# Nanobody variants against cytochrome c oxidase subunit 6B-like protein new16

A tryptophan on a helix, flanked by other aromatic side chains and by arginines, marked the binding site on cytochrome c oxidase subunit 6B-like protein new16 from Sordariaceae. Nanobody variants directed at this site were ranked in turn against the current lead. All structures and binding effects were computed, and none was tested experimentally.

Target sequence: MVLGLFEQSEADKRAAEVRAGTVAPTRSERQKCWMARDGYFACLDRNNIIDALKDEKAAAKACKAESAEFEKDCAAQWVTYFKKWRVQDIQKKARLKELEAQGAVRMDVNTDFKARE

Starting nanobody: QVQLVESGGGLVQPGGSLRLSCAASGFTISDFFMTWVRQAPGKGPEWIADILGNVAMYRDDSTKGRFTISRDNAKNTLYLQMTSLKPEDTALYYCTAEDWTKPVSAGSSDYRGPGTQVTVSS

The two are predicted to dock like this:
């Protein structure tokens, strides 16, 4: 046995650090992550999967390749965050649609941010 | 209109501490990928830290462990707490915002503030 057991390419080390979330990714690395996320979310949409954290088997079966790319290019913590965020975003949009169908006026009009109150 | 305004910079002795603020208006910072970047004269921009949701990441160099990024959603303000400052930390510090909630194909927004000067000198 020789010293080769400790060799790693700098690219492999960087990719692991990015996935682990222990370094700030570059703009190029973030763009790869955003693109992979968008691809995965589009696959979930096509398969009518809302909550990939709860429906893991369905998501893995339907979107295996997209999930692998997403998990490869993004920090693991961001992968979890984006999945949770998507559920919340879908629910928010559905609620706003329901309120508009009932004649409610949207309260997201920005007039110097007083609308937040 | 989107605006980012940094403050909290100044002259500080080596070993000192500063807390930088980045006040945002025109958007909700919790919906954006927020960063702190610094730039010394004659050098390119150098990313220090970022925050997305409740996940913070830091550059893996001599700043690690000395700088902390945080966000106050109620004040719509991003922070950089700096400790154990060194002369090589002297730079213009600014924040950036990228709207990550839209698909890449629809274009991303990238905003930055004018920055606040940090000078570490005896």
């Amino acid at each position: 046995m020789v010293l080769g057991l400790f060799e790693q390419s700098e690219a492999d080390k960087r990719a692991a650090e990015v996935r682990a979330g222990t370094v700030a990714p570059t703009r190029s690395e973030r763009q790869k992550c955003w693109m992979a996320r968008d691809g995965y979310f589009a696959c979930l949409d096509r398969n009518n999967i809302i909550d990939a954290l709860k429906d893991e088997k369905a998501a893995a079966k339907a979107c295996k390749a997209e999930s692998a790319e997403f998990e490869k290019d993004c920090a693991a913590q961001w992968v979890t965050y984006f999945k949770k965020w998507r559920v919340q975003d879908i629910q928010k949009k559905a609620r706003l649609k329901e309120l508009e169908a009932q004649g409610a006026v949207r309260m997201d009009v920005n007039t110097d941010f007083k609308a937040r109150e | 209109q989107v605006q980012l305004v940094e403050s909290g910079g100044g002259l500080v002795q080596p070993g000192g501490s500063l807390r930088l603020s980045c006040a945002a208006s025109g958007f909700t910072i919790s919906d954006f990928f927020m960063t702190w970047v610094r730039q010394a004269p004659g050098k390119g921009p150098e990313w220090i830290a970022d925050i997305l949701g409740n996940v913070a990441m830091y550059r893996d160099d001599s700043t690690k462990g000395r700088f902390t990024i945080s966000r106050d959603n109620a004040k719509n303000t991003l922070y950089l707490q700096m400790t154990s400052l060194k002369p090589e930390d002297t730079a213009l510090y600014y924040c950036t915002a990228e709207d990550w909630t839209k698909p890449v194909s629809a274009g991303s927004s990238d905003y930055r503030g004018p920055g606040t000067q940090v000078t570490v000198s005896s």

Numbering is sequential along each chain and follows no antibody scheme. In the starting model, that tryptophan, target W34, met binder F33 in CDR1, L52 in CDR2, and E98, W100 and V104 in CDR3. CDR2 also reached the target loop around V23, while CDR3 formed salt bridges with target R27 and R30.

## F to T at position 33, V to I at position 55

Here T33 and I55 sharply lowered predicted binding. Binder F33 had packed against target R30, W34 and W78, and V55 in CDR2 against target Q77 and W78. The variant could not be placed reliably. Threonine may have been too small to replace the ring, although the mutations were not separated.

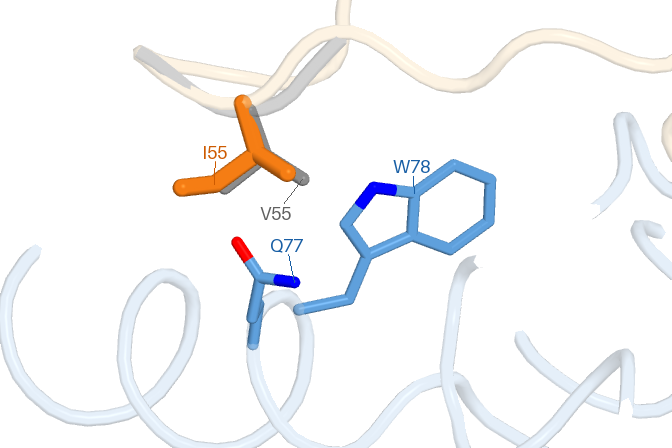
V to I at position 55 is overlaid on the earlier pose, with the old side chain gray, the new one orange, and target Q77 and W78 blue. Dashes in these pictures mark polar contacts in a single prediction; only those that persist from model to model count as bonds in the text.

## F to Q at position 27, L to F at position 52

With Q27 and F52 introduced, predicted affinity fell. Binder F27 in CDR1 had only grazed target F113, whereas L52 had nestled among target W34, W78, Y81 and F82. No dependable pose emerged, but a rigid, larger phenylalanine may have crowded that aromatic cluster.

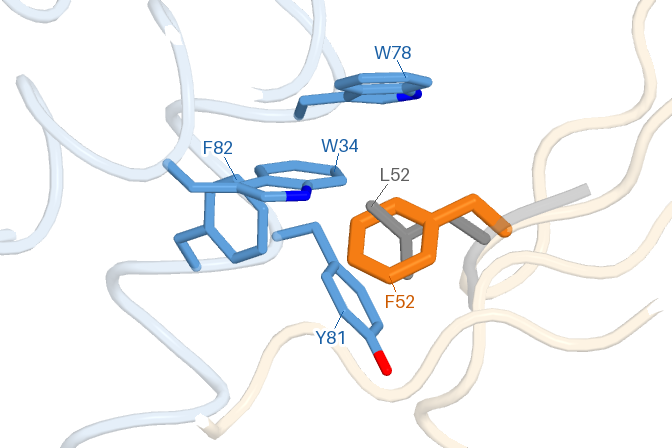
L to F at position 52 is shown with target W34, W78, Y81 and F82.

## E to L at position 98, D to E at position 110

The L98/E110 variant looked like a much worse binder than the current lead in the models, with no clear binding mode. Binder E98 had formed a salt bridge with target R30 and a hydrogen bond to W34, neither of which leucine can supply. Glutamate at 110 preserved the charge that had paired with target R27, but on a longer side chain.

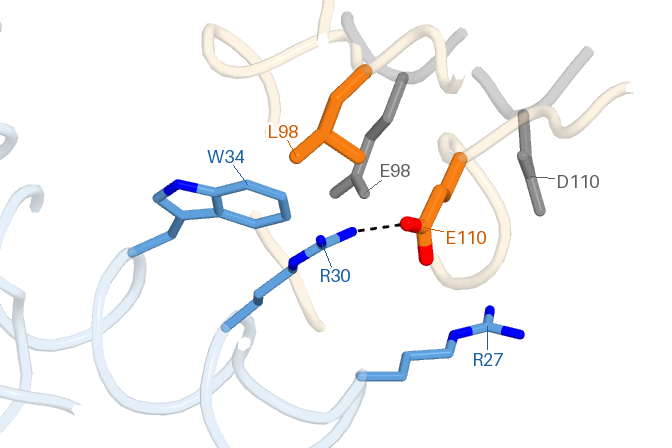
E to L at position 98 and D to E at position 110 are shown with target R27, R30 and W34.

## G to A at position 26, R to L at position 59

Here A26 and L59 greatly reduced predicted binding and left the pose uncertain. Binder G26 in CDR1 had only brushed target F113, as R59 in CDR2 had target A24. Such marginal contacts did not explain the loss.

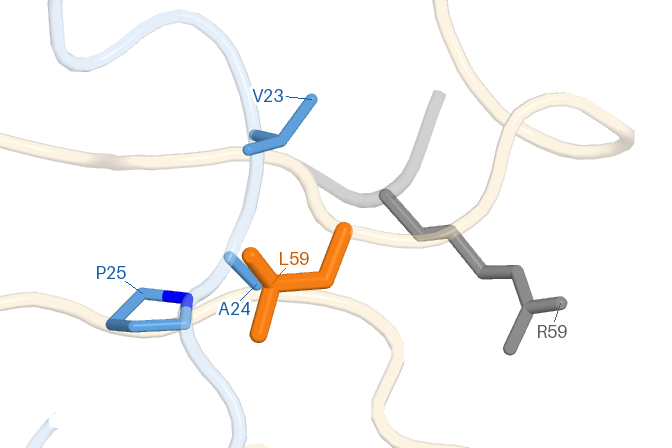
R to L at position 59 is overlaid on the earlier pose beside target V23, A24 and P25.

## G to M at position 26, W to D at position 100

With M26 and D100 introduced, computed affinity fell, and no reliable complex resulted. Binder G26 had been peripheral, but W100 had lain against target W34, Y81, F82 and W85, with its backbone hydrogen-bonded to R37. A carboxylate, which is costly to strip of water, probably suited these aromatic surroundings poorly.

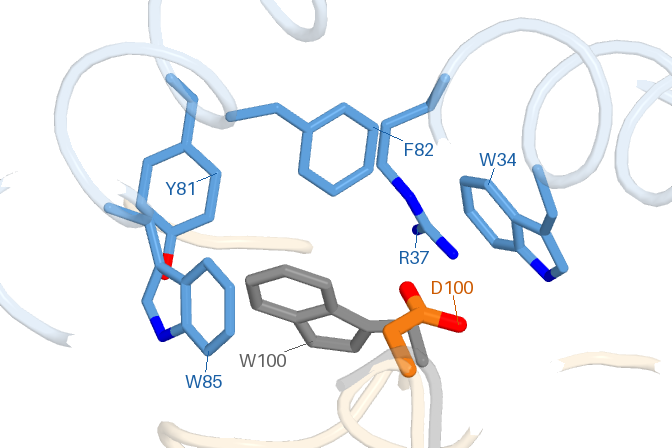
W to D at position 100 is overlaid on the earlier pose beside target W34, R37, Y81, F82 and W85.

## F to L at position 27, D to P at position 50

The L27/P50 variant was predicted to be a far worse binder than the current lead, and its placement was unresolved. Binder F27 had lightly touched target F113, and D50 in CDR2 had skimmed target A24, P25 and W78. Proline, which lacks a backbone hydrogen-bond donor, may have distorted the strand leading to binder L52.

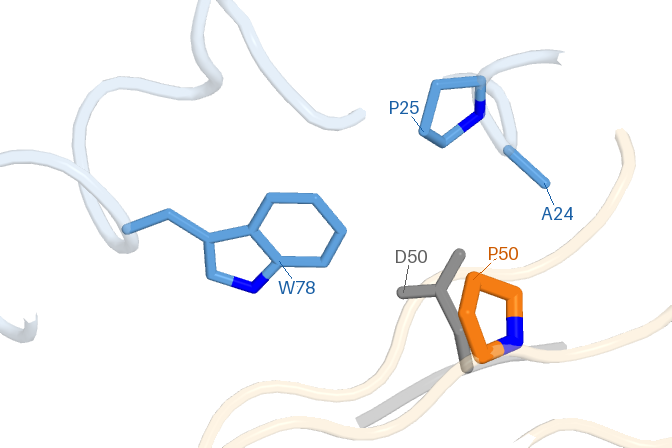
D to P at position 50 is shown with target A24, P25 and W78.

## F to Y at position 33, W to S at position 100

Here Y33 and S100 raised predicted binding, and both were carried forward. Binder Y33 still packed against target R30 and W78, but no longer W34. The small serine retained target W34, F82 and the backbone bond to R37 while giving up Y81 and W85.

The pose shifted: the backbone of binder K102 gained a hydrogen bond to target R37, and binder Y58 lost its backbone bond with target A24. Tyrosine's polar ring may have suited the neighbouring arginine, but neither mutation could be credited alone.

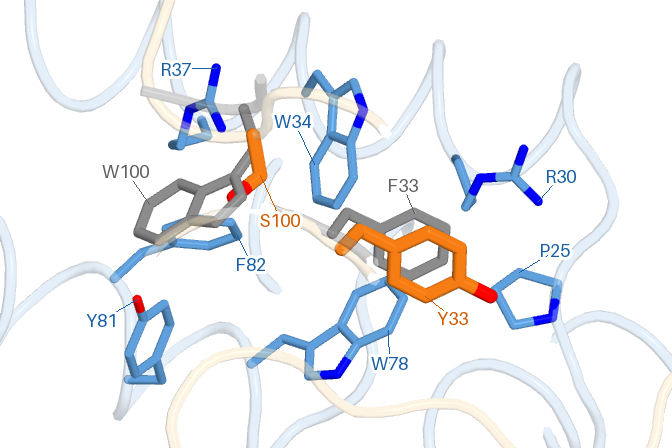
W to S at position 100 and F to Y at position 33 are shown with target P25, R30, W34, R37, W78, Y81 and F82.

## Y to L at position 33, V to I at position 55

With L33 and I55 introduced into the new lead, predicted affinity fell steeply. Binder Y33 had rested on target R30 and W78, and binder V55 on target Q77 and W78. The variant had no trustworthy pose. As with threonine earlier, loss of the flat ring was a plausible cause, though I55 accompanied both changes.

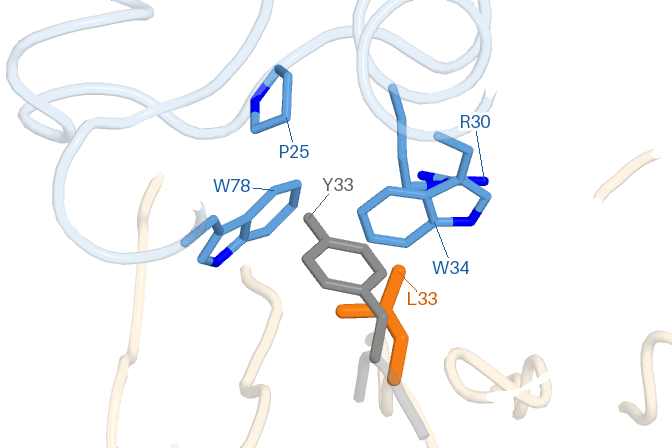
Y to L at position 33 is shown with target P25, R30, W34 and W78.

## D to F at position 31, D to W at position 110

The modelled F31/W110 variant looked like a much worse binder than the current lead. In CDR1, D31 had hydrogen-bonded to target Y81 and W85, whereas phenylalanine only packed against W85. Binder W110 leaned on target R27, which the aspartate had scarcely reached in this lead, and binder L52 lost contact with target W34. Added bulk apparently did not compensate for the lost polar groups.

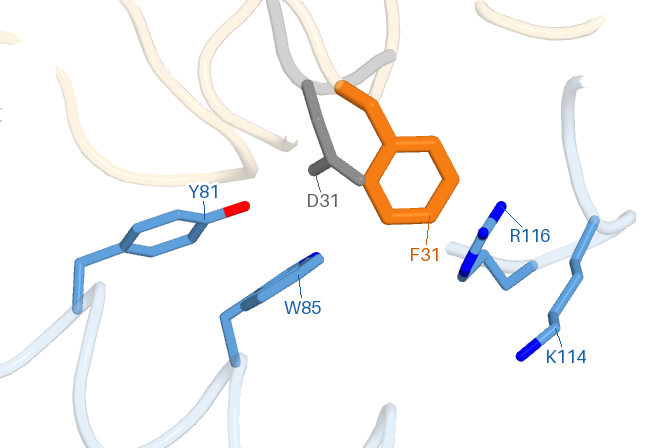
D to F at position 31 is shown with target Y81, W85, K114 and R116.

## V to I at position 55, M to I at position 57

Here the two CDR2 isoleucines lowered predicted binding. Binder I55 kept valine's partners, target Q77 and W78. Binder I57 retained target W78 but exchanged G21 for V23 and A24. Binder R59 also came close to target R30, so repulsion between positive charges may have contributed.

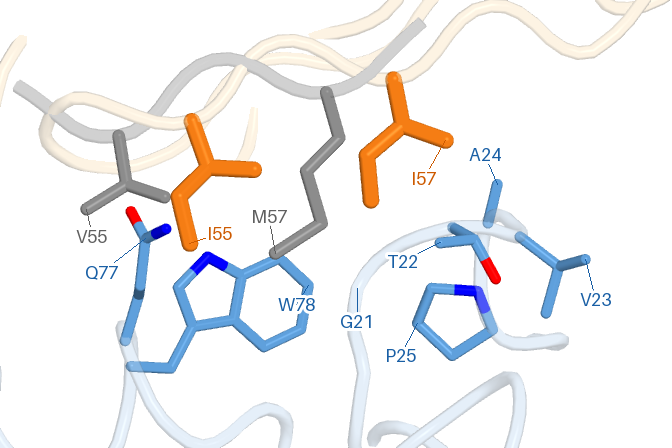
M to I at position 57 and V to I at position 55 are shown with target G21 through P25, Q77 and W78.

## E to F at position 98, S to D at position 100

With F98 and D100 introduced, expected affinity dropped sharply, and the binder's orientation became uncertain. Phenylalanine removed the carboxylate that had engaged target R30 and W34. Aspartate put a charge where serine had met target W34 and F82. Either CDR3 mutation could have been responsible.

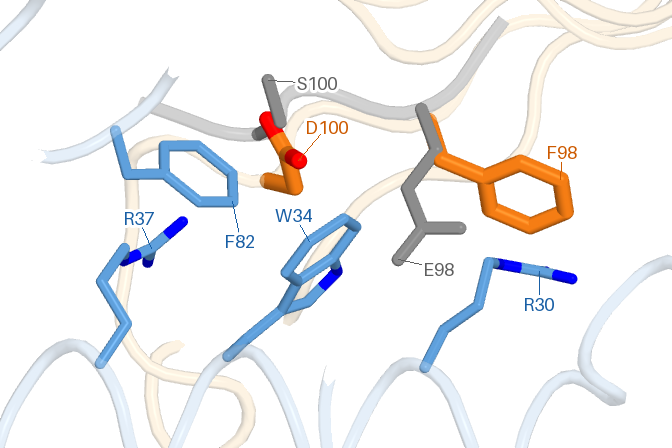
S to D at position 100 and E to F at position 98 are overlaid on the earlier pose beside target R30, W34, R37 and F82.

## D to Y at position 31, G to M at position 53

The Y31/M53 variant was computed to be a far worse binder than the current lead and gave no convincing complex. Binder D31 had hydrogen-bonded to target Y81 and W85, while G53 in CDR2 had just reached target Y81. Larger side chains may have disrupted those bonds or crowded the target helix.

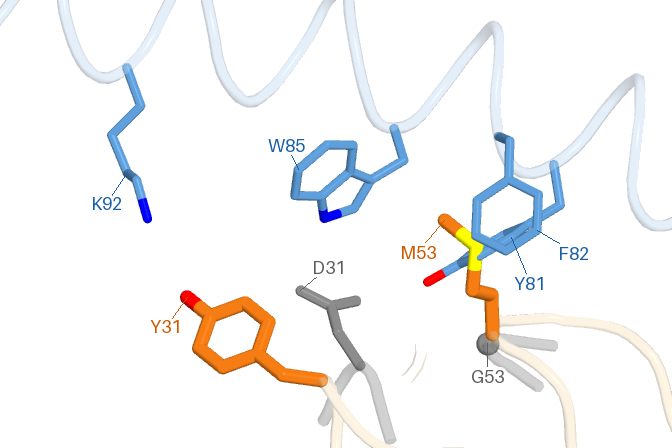
G to M at position 53 and D to Y at position 31 are overlaid on the earlier pose beside target Y81, F82, W85 and K92.

## V to I at position 55, S to W at position 100

Here I55 and W100 raised predicted binding, and the variant became the current lead. The restored tryptophan added target Y81 and W85 to serine's contacts, and isoleucine extended valine's packing to target Y81.

Binder Y33 gained a hydrogen bond to target R30, and binder M57 picked up target V23 and A24. Hydrogen bonds from binder E98 to target W34 and from the binder K102 backbone to target R37 were lost. Fuller coverage of the aromatic surface probably outweighed these losses, though each mutation's share was unknown.

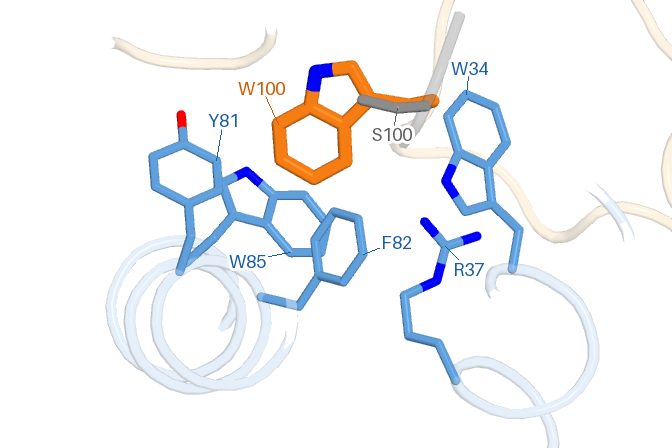
S to W at position 100 is shown with target W34, R37, Y81, F82 and W85.

## Y to Q at position 33, M to Q at position 57

With both glutamines introduced, modelled affinity fell markedly. Binder Q33 kept target W34 and W78 but lost tyrosine's packing and hydrogen bond with R30. Binder Q57 kept target A24 and W78 but lost G21 and V23. The polar amides seemed to cover the site less well, even though binder K102 regained its backbone bond to target R37.

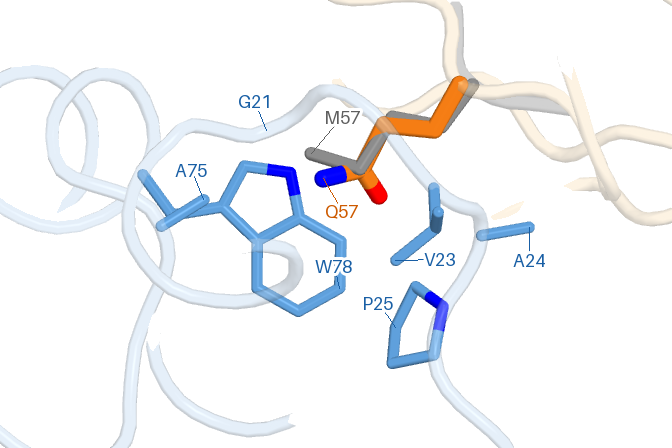
M to Q at position 57 is shown with target G21, V23, A24, P25, A75 and W78.

## L to W at position 52, G to W at position 53

The W52/W53 variant looked like a much worse binder than the current lead in the predictions, with no settled pose. Binder L52 had fitted against target W78, Y81 and F82, while the adjacent glycine had grazed Y81. Two indole rings probably exceeded the room between CDR2 and this helix.

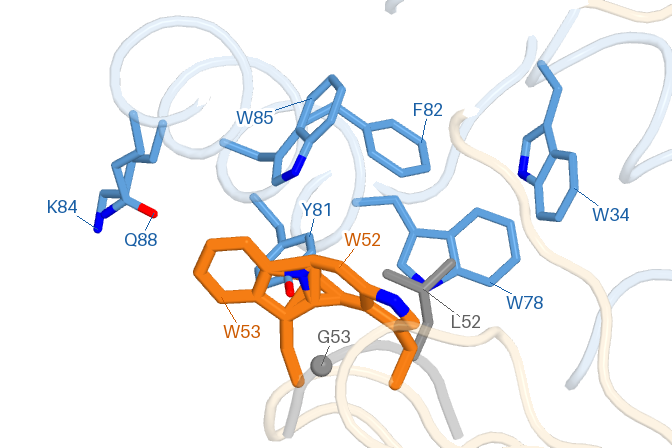
L to W at position 52 and G to W at position 53 are overlaid on the earlier pose beside target W34, W78, Y81, F82 and W85.

## D to T at position 50, M to H at position 57

Here T50 and H57 kept predicted binding about steady, and neither was carried forward. Binder position 50 remained marginal to the interface. Histidine lost methionine's contact with target W78 but kept G21, V23 and A24, adding hydrogen bonds to the backbone of G21 and V23. Binder Y33 lost its hydrogen bond to target R30. The gains and losses appeared to cancel.

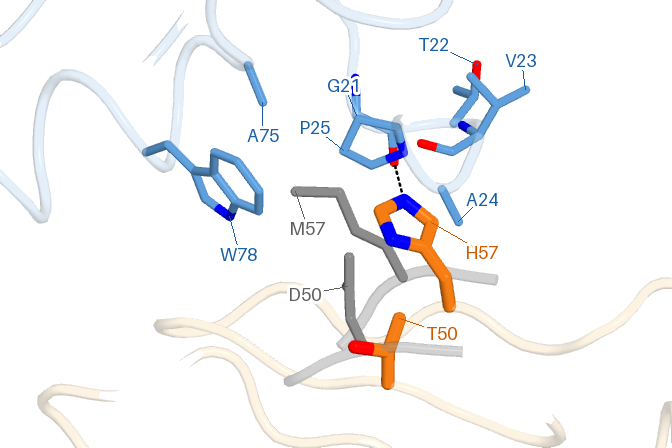
M to H at position 57 and D to T at position 50 are shown with target G21 through P25, A75 and W78.

## F to Y at position 32, Y to L at position 33

With Y32 and L33 introduced into CDR1, predicted affinity fell sharply. Binder position 32 made no consistent target contact before or after. Leucine still touched target R30, W34 and W78 but could not hydrogen-bond to R30. Binder E98 regained its bond to target W34, yet the result again suggested that aliphatic packing was a poor substitute for the ring.

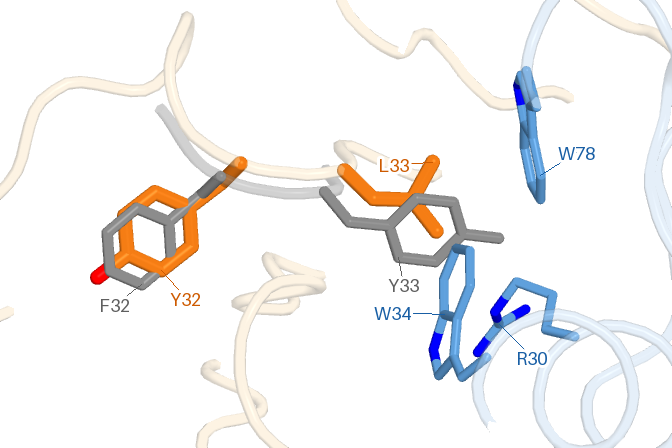
Y to L at position 33 and F to Y at position 32 are shown with target R30, W34 and W78.

## M to L at position 57, K to V at position 102

The L57/V102 variant was predicted to be a worse binder than the current lead. Leucine retained target V23, A24 and W78 but, like isoleucine earlier, lost G21, perhaps because a branched chain lacks methionine's reach. Position 102 in CDR3 only brushed target R37 with either side chain.

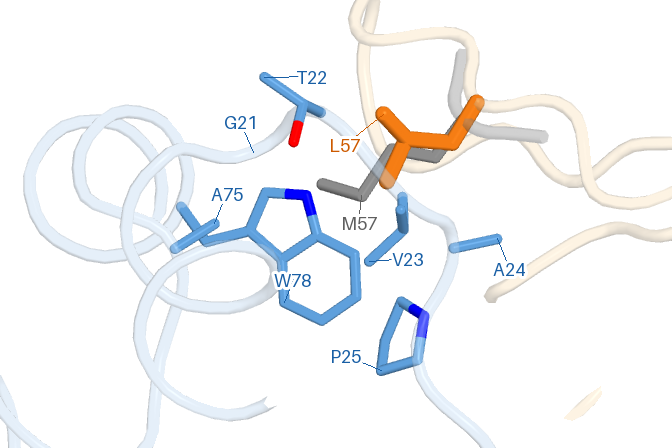
M to L at position 57 is shown with target G21 through P25, A75 and W78.

## Final design and the target's preferences

The best design overall was the lead carrying Y33, I55 and W100. It differed from the start by F to Y at position 33 and V to I at position 55. Its predicted binding was far better than that of the start, and its interface was modelled with moderate confidence.

Final nanobody: QVQLVESGGGLVQPGGSLRLSCAASGFTISDFYMTWVRQAPGKGPEWIADILGNIAMYRDDSTKGRFTISRDNAKNTLYLQMTSLKPEDTALYYCTAEDWTKPVSAGSSDYRGPGTQVTVSS

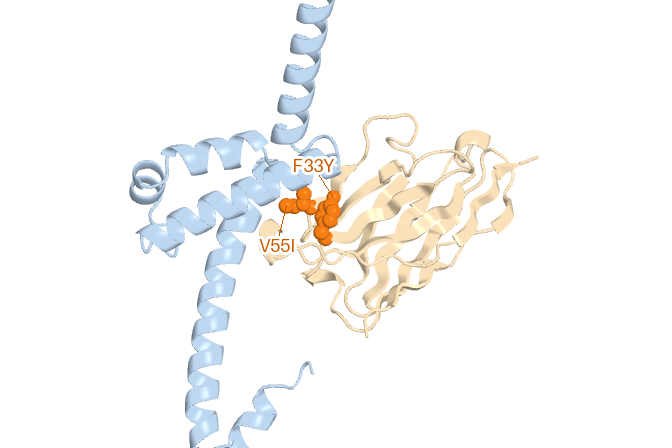
The final complex is shown with the target pale blue, the binder pale orange, and the side chains that differ from the start as orange spheres.

The predictions favored close hydrophobic packing on target W34, W78, Y81, F82 and W85. On the binder, this meant tryptophan at 100, a medium aliphatic residue at 52 and 55, and support from T101 and V104. Position 33 called for an aromatic ring, with tyrosine also able to hydrogen-bond to target R30. Binder E98 and D110 supplied acidic partners for target R30 and R27. Along the target loop, binder Y58 contributed a backbone bond and flexible methionine suited position 57, with histidine comparable when paired with T50.

Because every variant combined two mutations, these assignments remained inferences. The predictions disfavored variants with a nonaromatic residue at binder position 33, aspartate at 100, a hydrophobic residue at 98, proline at 50, branched residues or glutamine at 57, or added bulk at 31, 52 and 53.